A lone tryptophan, the last residue of the target chain, marks one edge of this binding site on bacterial 2,5-dichloro-2,5-cyclohexadiene-1,4-diol dehydrogenase. The rest of the site is mainly a β-strand flanked by helices. Every structure and outcome described here comes from computation, and none from a binding experiment.

Target sequence: MDIAGKVYIVTGGASGLGEGTARMLAREGGIVVVADLQAEAGEAVARDIGGAFVKCDVANEADGQAVVAKAVSLGKLMGW

Starting minibinder, 79 residues: MAKFLILVFGKVSKGGVESARKELKEALKKSKGSADIVVIFLDPDDKNISEETIKKFVKSFKKSDNVDDVEVVKIKLLN

Modelled complex:
Amino acid sequence: MDIAGKVYIVTGGASGLGEGTARMLAREGGIVVVADLQAEAGEAVARDIGGAFVKCDVANEADGQAVVAKAVSLGKLMGW
Amino acid sequence: MAKFLILVFGKVSKGGVESARKELKEALKKSKGSADIVVIFLDPDDKNISEETIKKFVKSFKKSDNVDDVEVVKIKLLN
């Protein structure tokens, strides 16, 4: 199965393995939403890869809903 | 209607991104590519991502509009 053509939400995507994974997914043709508390770093990663950033504490319900909403909006732009 | 696949990665080996890529591709094969959106939780020995936290995120996910189906797969990268 292909990585390309899907939307990926990567928690912790502003640094470390999360950043590396987000960059890999984008390189492979995925649309990436970086979900992290580190807004400056996360926005930089998202900008670099042409993705989106959402500041997100994964334990916070409203933040989780915001991340999901962002990912859904990107999927709708892709025509699903 | 969106189908979601939630991947929960456990402790990450020295293989790093390449190990995550391999496990992701295997998870996508098992789902037969039915997912529209994939959520990747990375837990590199970080106690901040507990089982309870993942359950809360899944609940907030299911409350969102336009969510049709959610599949949760736990992936261990320690083997």

The binder's second strand and the loop before it pair with the target strand, through backbone hydrogen bonds from Asp36, Val38 and Ile40 to target Val7, Ile9 and Thr11. On one side, binder helix 2 covers target Ile3, Tyr8, Leu17 and Met24. On the other, helix 3 meets target Val58, Glu61 and Val68. Each mutant is built on and compared with the working design, the best sequence up to that point.

## Mutant 1: V39F

V39F, in the binder's second strand, scores level with the starting design. Valine rests against target Ile9, and phenylalanine keeps that contact while reaching Thr11. Binder Val17 and Lys63 lose packing elsewhere, which may offset the extra surface. Valine stays.

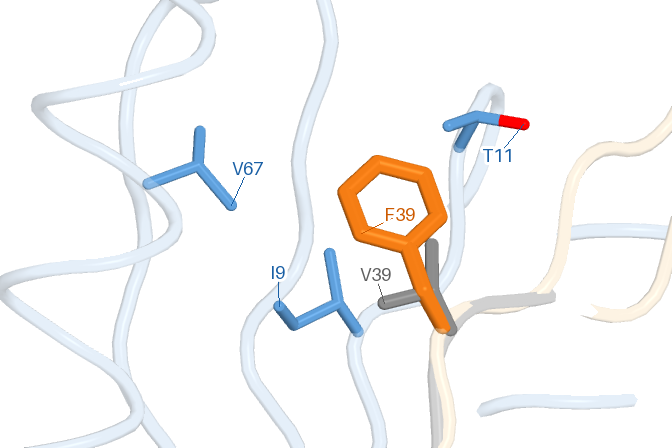
V39F, with the old side chain in gray, the new one in orange, and target Ile9, Thr11 and Val67 in blue. Each close-up shows one of several predicted models, with close polar atoms joined by dashes; the description keeps to bonds found in a majority of the models.

## Mutant 2: V39K

V39K is predicted to destabilize the complex severely and is dropped. Where valine sits against target Ile9, the lysine mutant cannot be placed with confidence. A likely reason is the cost of burying a charge beside a hydrophobic strand.

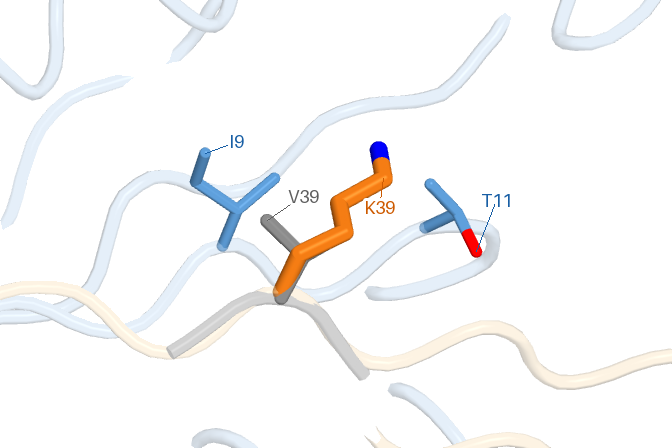
V39K beside target Ile9 and Thr11.

## Mutant 3: F57L and S60A

Together, F57L and S60A in helix 3 leave predicted stability about the same, and neither is kept. Leucine holds the contact with target Val58 but gives up Gly64, while alanine meets target Glu61 as serine does. A smaller hydrophobic residue thus seems tolerable at position 57.

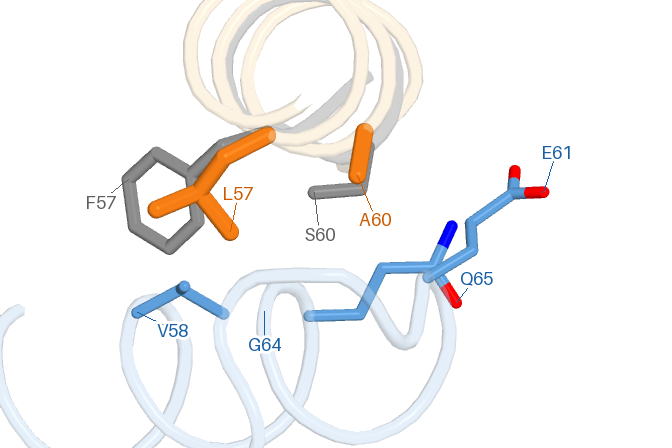
F57L and S60A with target Val58, Glu61, Gly64 and Gln65.

## Mutant 4: A35D and T53I

With A35D in the loop before strand 2 and T53I in helix 3, the mutant scores alongside the working design, which stands. Residue 35 still bonds to target Lys6 through its backbone, an interaction that needs no particular side chain. Isoleucine retains threonine's contact with target Val58 but not Ala59.

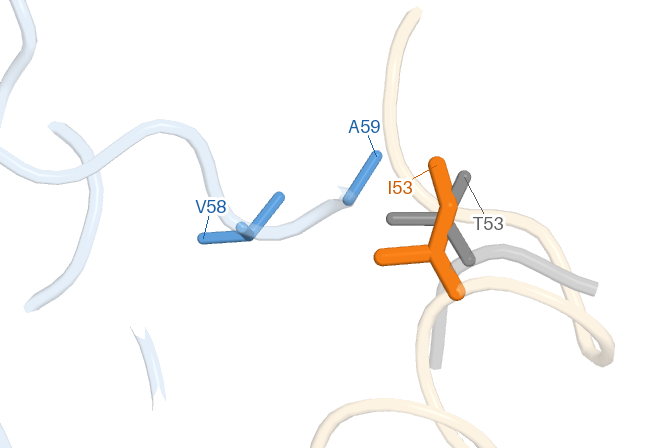
T53I next to target Val58 and Ala59.

## Mutant 5: V39I

V39I is predicted to stabilize the complex and joins the working design. Isoleucine lies against target Ile9 just as valine does, and binder Phe57 now reaches target Val68. One extra carbon probably fills the space better while preserving the β-branched shape that suits a strand.

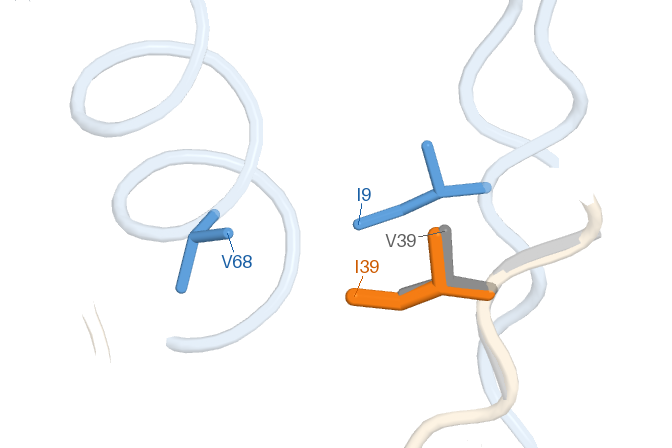
V39I with target Ile9 and Val68.

## Mutant 6: G10A and L42I

Combining G10A with L42I makes no appreciable difference to the prediction, so both are left out. Loop position 10 has no consistent contact with the target either way. In strand 2, Ile42 preserves the backbone bond to target Thr11 and the packing against Leu17, and adds Gly18 without evident benefit.

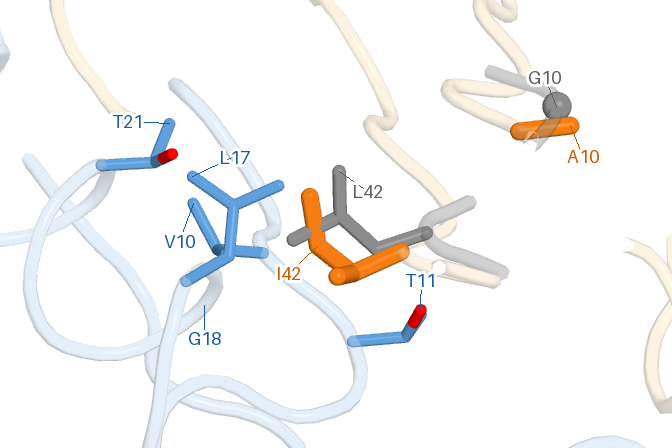
G10A and L42I with target Thr11, Leu17, Gly18 and Thr21.

## Mutant 7: K25E and L42S

The K25E and L42S mutant scores below the working design. In helix 2, glutamate only grazes target Ile3, against which lysine's long chain rests. Ser42 keeps the backbone bond to target Thr11 but lets go of Leu17. Both mutations remove nonpolar contact, so either could be responsible.

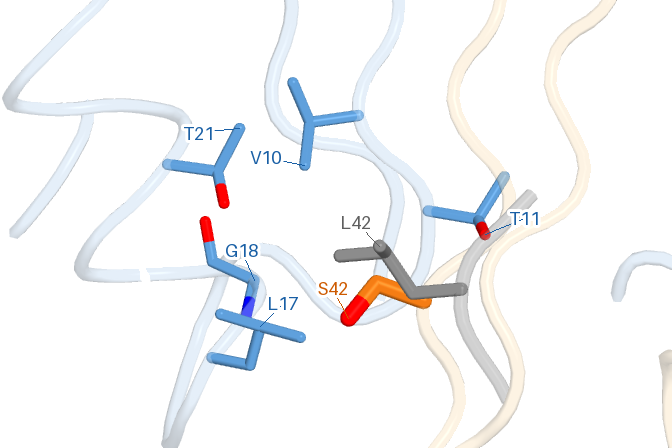
L42S near target Thr11, Leu17 and Gly18.

## Mutant 8: L28Q

L28Q, in helix 2, is predicted to destabilize the complex. Leucine nestles against target Ile3 and Lys6, whereas glutamine touches Met1 and hydrogen-bonds to Tyr8. In this background, the new polar bond apparently fails to repay the lost packing.

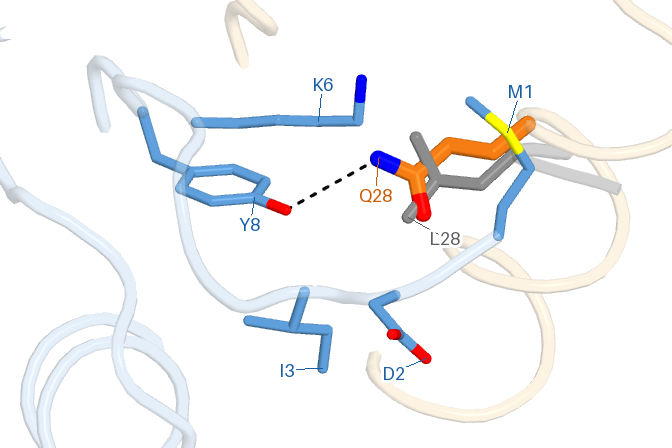
L28Q among target Met1, Ile3, Lys6 and Tyr8.

## Mutant 9: A35P

A35P scores above the working design and is carried forward. Alanine and proline make the same backbone hydrogen bond to target Lys6, so the contacts do not explain the gain. Proline's ring may hold the loop in a shape ready for strand pairing.

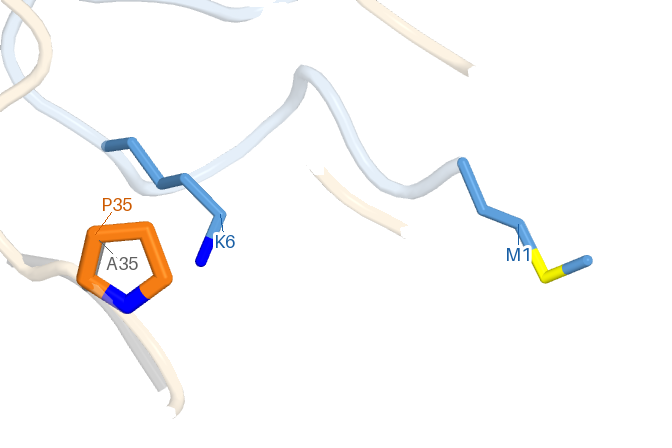
A35P beside target Met1 and Lys6.

## Mutant 10: A20I and T53I

Paired, A20I and T53I are predicted to stabilize the complex, and both are kept. In helix 2, Ala20 hardly reaches target Thr21, while isoleucine extends to Leu17. Ile53 again holds target Val58 and loses Ala59. The new hydrophobic contact is a plausible cause, but neither mutation is tested alone.

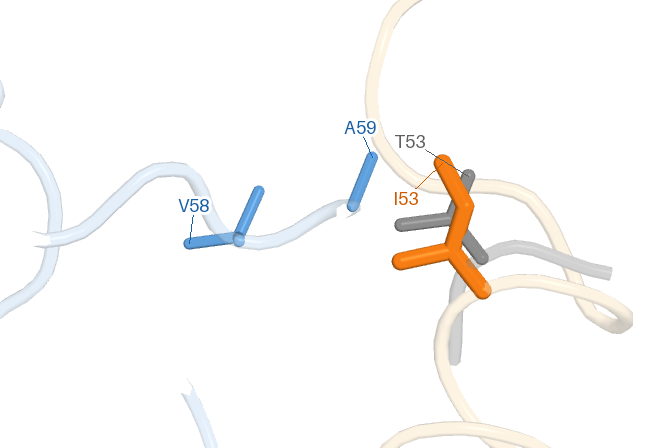
T53I with target Val58 and Ala59.

## Mutant 11: F57S

F57S scores below the working design. The phenyl ring spans Gly64, Val67 and Val68 on the target helix, whereas serine merely brushes Val58. Binder Ser60 also loses its backbone bond to target Gln65. Glycine leaves a hollow in a helix surface, and serine is probably too small and polar to fill it.

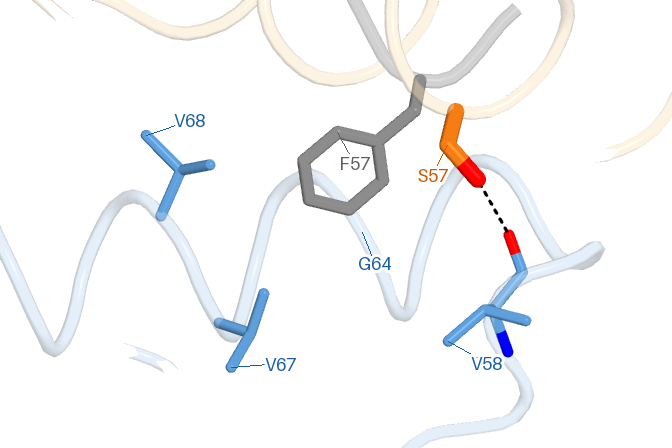
F57S facing target Val58, Gly64, Val67 and Val68.

## Mutant 12: S60W

Predicted stability hardly moves with S60W, and the working design is unchanged. Serine contacts target Glu61 and Gln65, with a backbone bond to the latter. Tryptophan covers both and adds Gly64 but lacks that bond, so gain and loss may cancel.

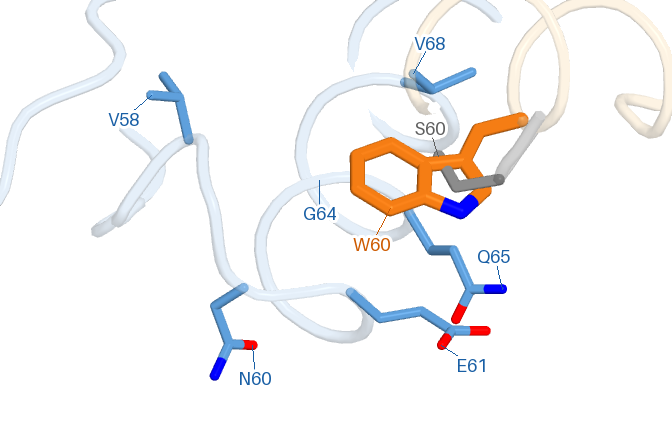
S60W with target Glu61, Gly64, Gln65 and Val68.

## Mutant 13: V38Y

V38Y, in strand 2, is predicted to destabilize the complex. Tyrosine retains valine's backbone bonds to target Val7 and Ile9 and its packing against Tyr8, and also reaches Lys6. However, binder Asp36 loses its backbone bond to target Val7, suggesting that the bulky ring disturbs the neighboring pairing.

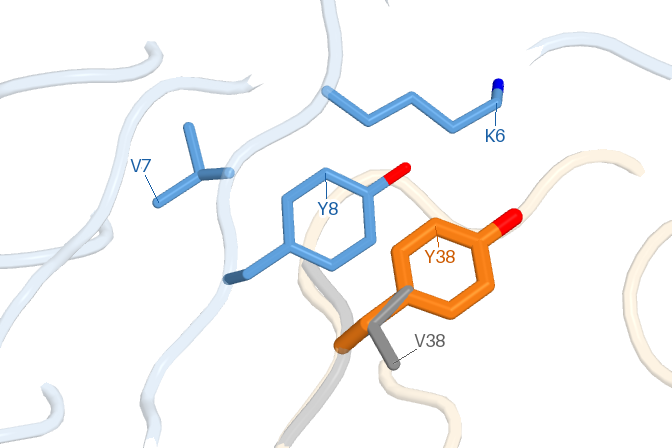
V38Y alongside target Lys6, Val7 and Tyr8.

## Mutant 14: L28Q and S34K

L28Q with S34K scores on a par with the working design and is not adopted. Gln28 gives up target Ile3 but stays against Lys6 and hydrogen-bonds to both Lys6 and Tyr8. In the loop, Lys34 loses serine's bond to target Lys6. Glutamine's second bond may explain why it fares better than in mutant 8, though the background also differs.

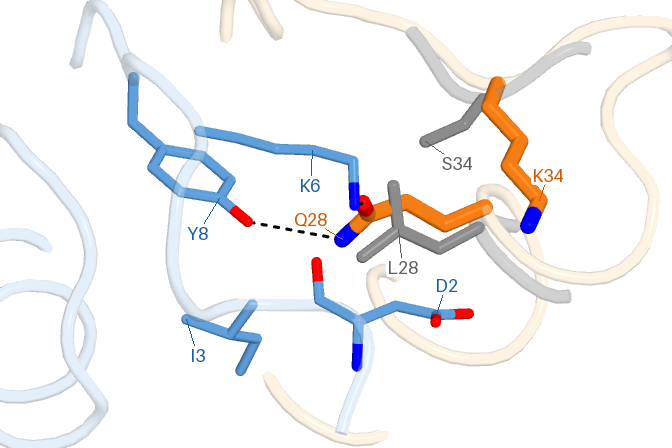
L28Q and S34K near target Asp2, Ile3, Lys6 and Tyr8.

## Mutant 15: A2E and L28W

Introducing A2E and L28W is predicted to destabilize the complex. In strand 1, residue 2 touches target Trp80 either way. Trp28 keeps target Lys6 and trades Ile3 for Met1 and Tyr8, while binder Leu24 and Lys25 lose target Tyr8 and Ile3, respectively. The indole may crowd its helix neighbors, although a cost from the glutamate cannot be excluded.

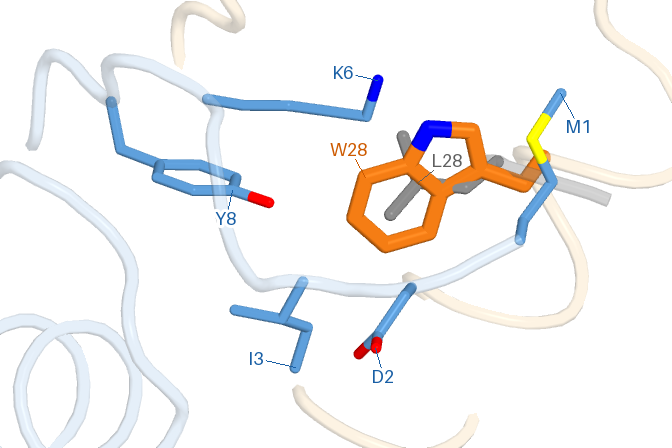
L28W among target Met1, Ile3, Lys6 and Tyr8.

## Mutant 16: F41M and F57Y

F41M and F57Y are together roughly neutral in the prediction and are not kept. In strand 2, methionine largely abandons phenylalanine's contacts with target Thr11 and Val58. Tyr57 leaves target Val67 and Val68, stays on Gly64, and both packs against Val58 and hydrogen-bonds to its backbone. Binder Ile49 also reaches target Val58, so coverage seems redistributed.

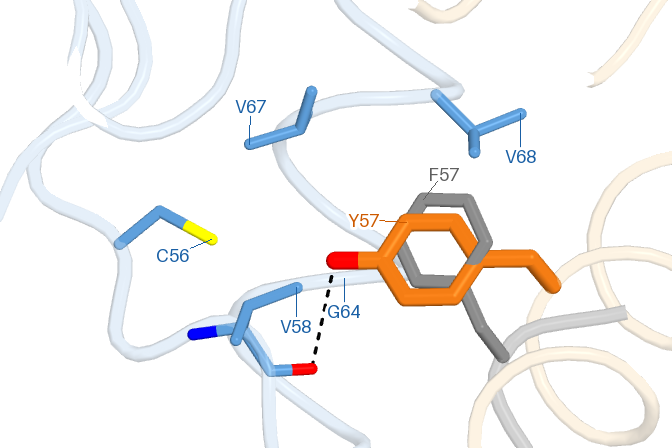
F57Y with target Val58, Gly64, Val67 and Val68.

## Mutant 17: P35Y and L42V

The combination of P35Y and L42V scores far below the working design. Tyr35 exchanges the backbone bond to target Lys6 for contact with Trp80, and Val42 no longer reaches target Leu17. The binder shifts position, and the salt bridge from its Arg21 to target Glu28 breaks. A looser loop, a shorter side chain at 42, or both could be the cause.

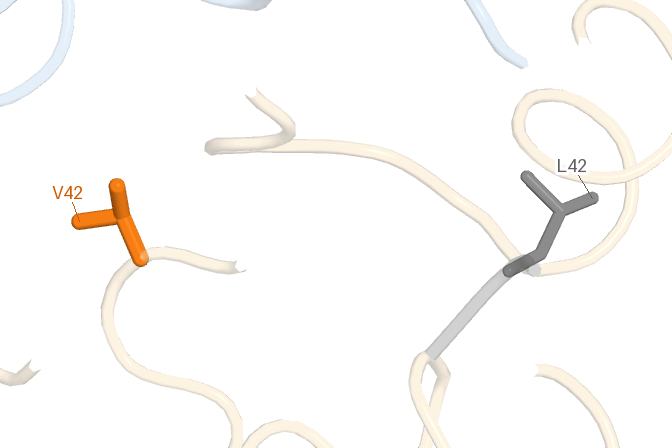
L42V, with the old binder overlaid on the new pose and no target residue close enough to draw.

## Mutant 18: V38S

V38S is predicted to destabilize the complex greatly. Valine's backbone bonds to target Val7 and Ile9 and its packing against Tyr8 all fade to glancing contacts. Binder Leu24 and Leu28 lose packing too. Serine has the same backbone groups, so valine's hydrophobic, strand-favoring side chain probably keeps them in position.

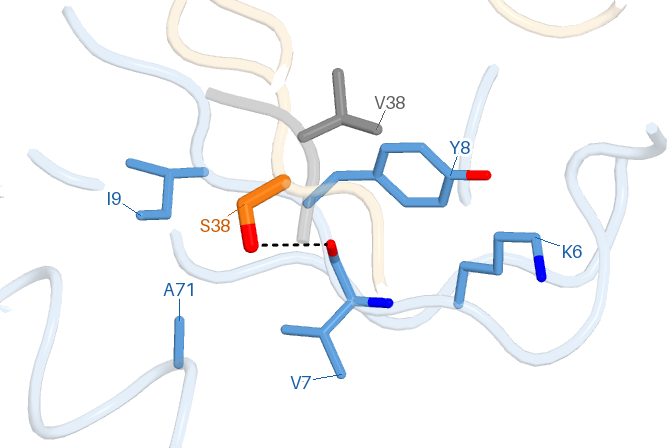
V38S with target Val7, Tyr8, Ile9 and Ala71.

## Mutant 19: S60W and F61A

With S60W and F61A in helix 3, the mutant scores above the working design and replaces it. Trp60 again trades serine's backbone bond for added contact with target Gly64, while Ala61 all but loses phenylalanine's contact with Val68. Since S60W alone is neutral on this background, F61A makes the difference, at least beside tryptophan. Removing a ring may let the helix settle, as binder Ile53 gains target Ala59 and binder Phe57 gains target Val58.

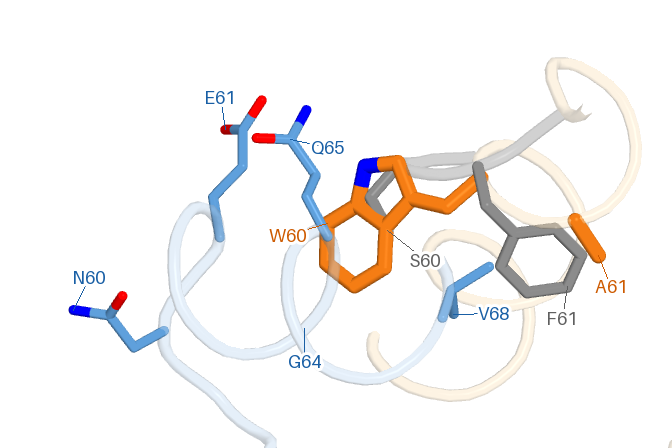
S60W and F61A with target Glu61, Gly64, Gln65 and Val68.

## The resulting design

Mutant 19 is the best of the series, carrying A20I, A35P, V39I, T53I, S60W and F61A. It scores far above the starting design, and its interface is predicted with confidence.

Final sequence: MAKFLILVFGKVSKGGVESIRKELKEALKKSKGSPDIVIIFLDPDDKNISEEIIKKFVKWAKKSDNVDDVEVVKIKLLN

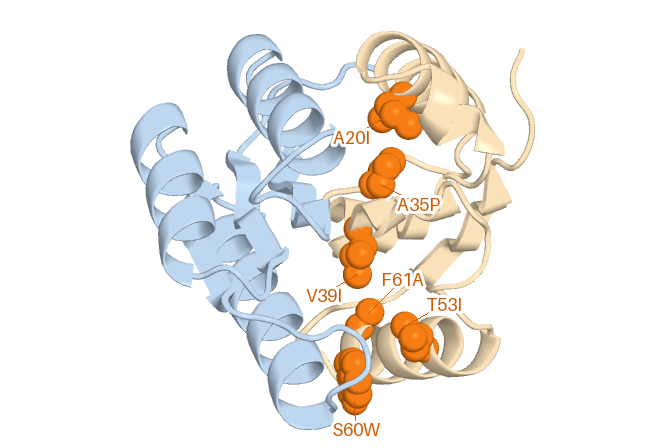
The final complex, with the target in pale blue, the binder in pale orange and the side chains that differ from the start as orange spheres.

## What this target wants

The predictions favor a binder strand that pairs with target Val7, Ile9 and Thr11 and carries β-branched hydrophobic side chains, with valine at binder position 38 and isoleucine at 39. Proline at 35 suits the approach to that strand.

On the helix 2 side, they favor medium-sized hydrophobic residues: leucine at 28 against target Ile3 and Lys6, and leucine or isoleucine at 42 against target Leu17. Isoleucines at 20 and 53 help as a pair, although Ile20's contact with the target does not persist in the final model. In helix 3, position 57 needs a sizeable, mostly nonpolar side chain, and tryptophan at 60 does better with alanine than with phenylalanine at 61.

The predictions argue most strongly against lysine at 39, serine at 38, and tyrosine at 35 combined with valine at 42. They also disfavor tyrosine at 38 and serine at 57. Added bulk seems useful only where it leaves the strand pairing and the neighboring packing largely intact.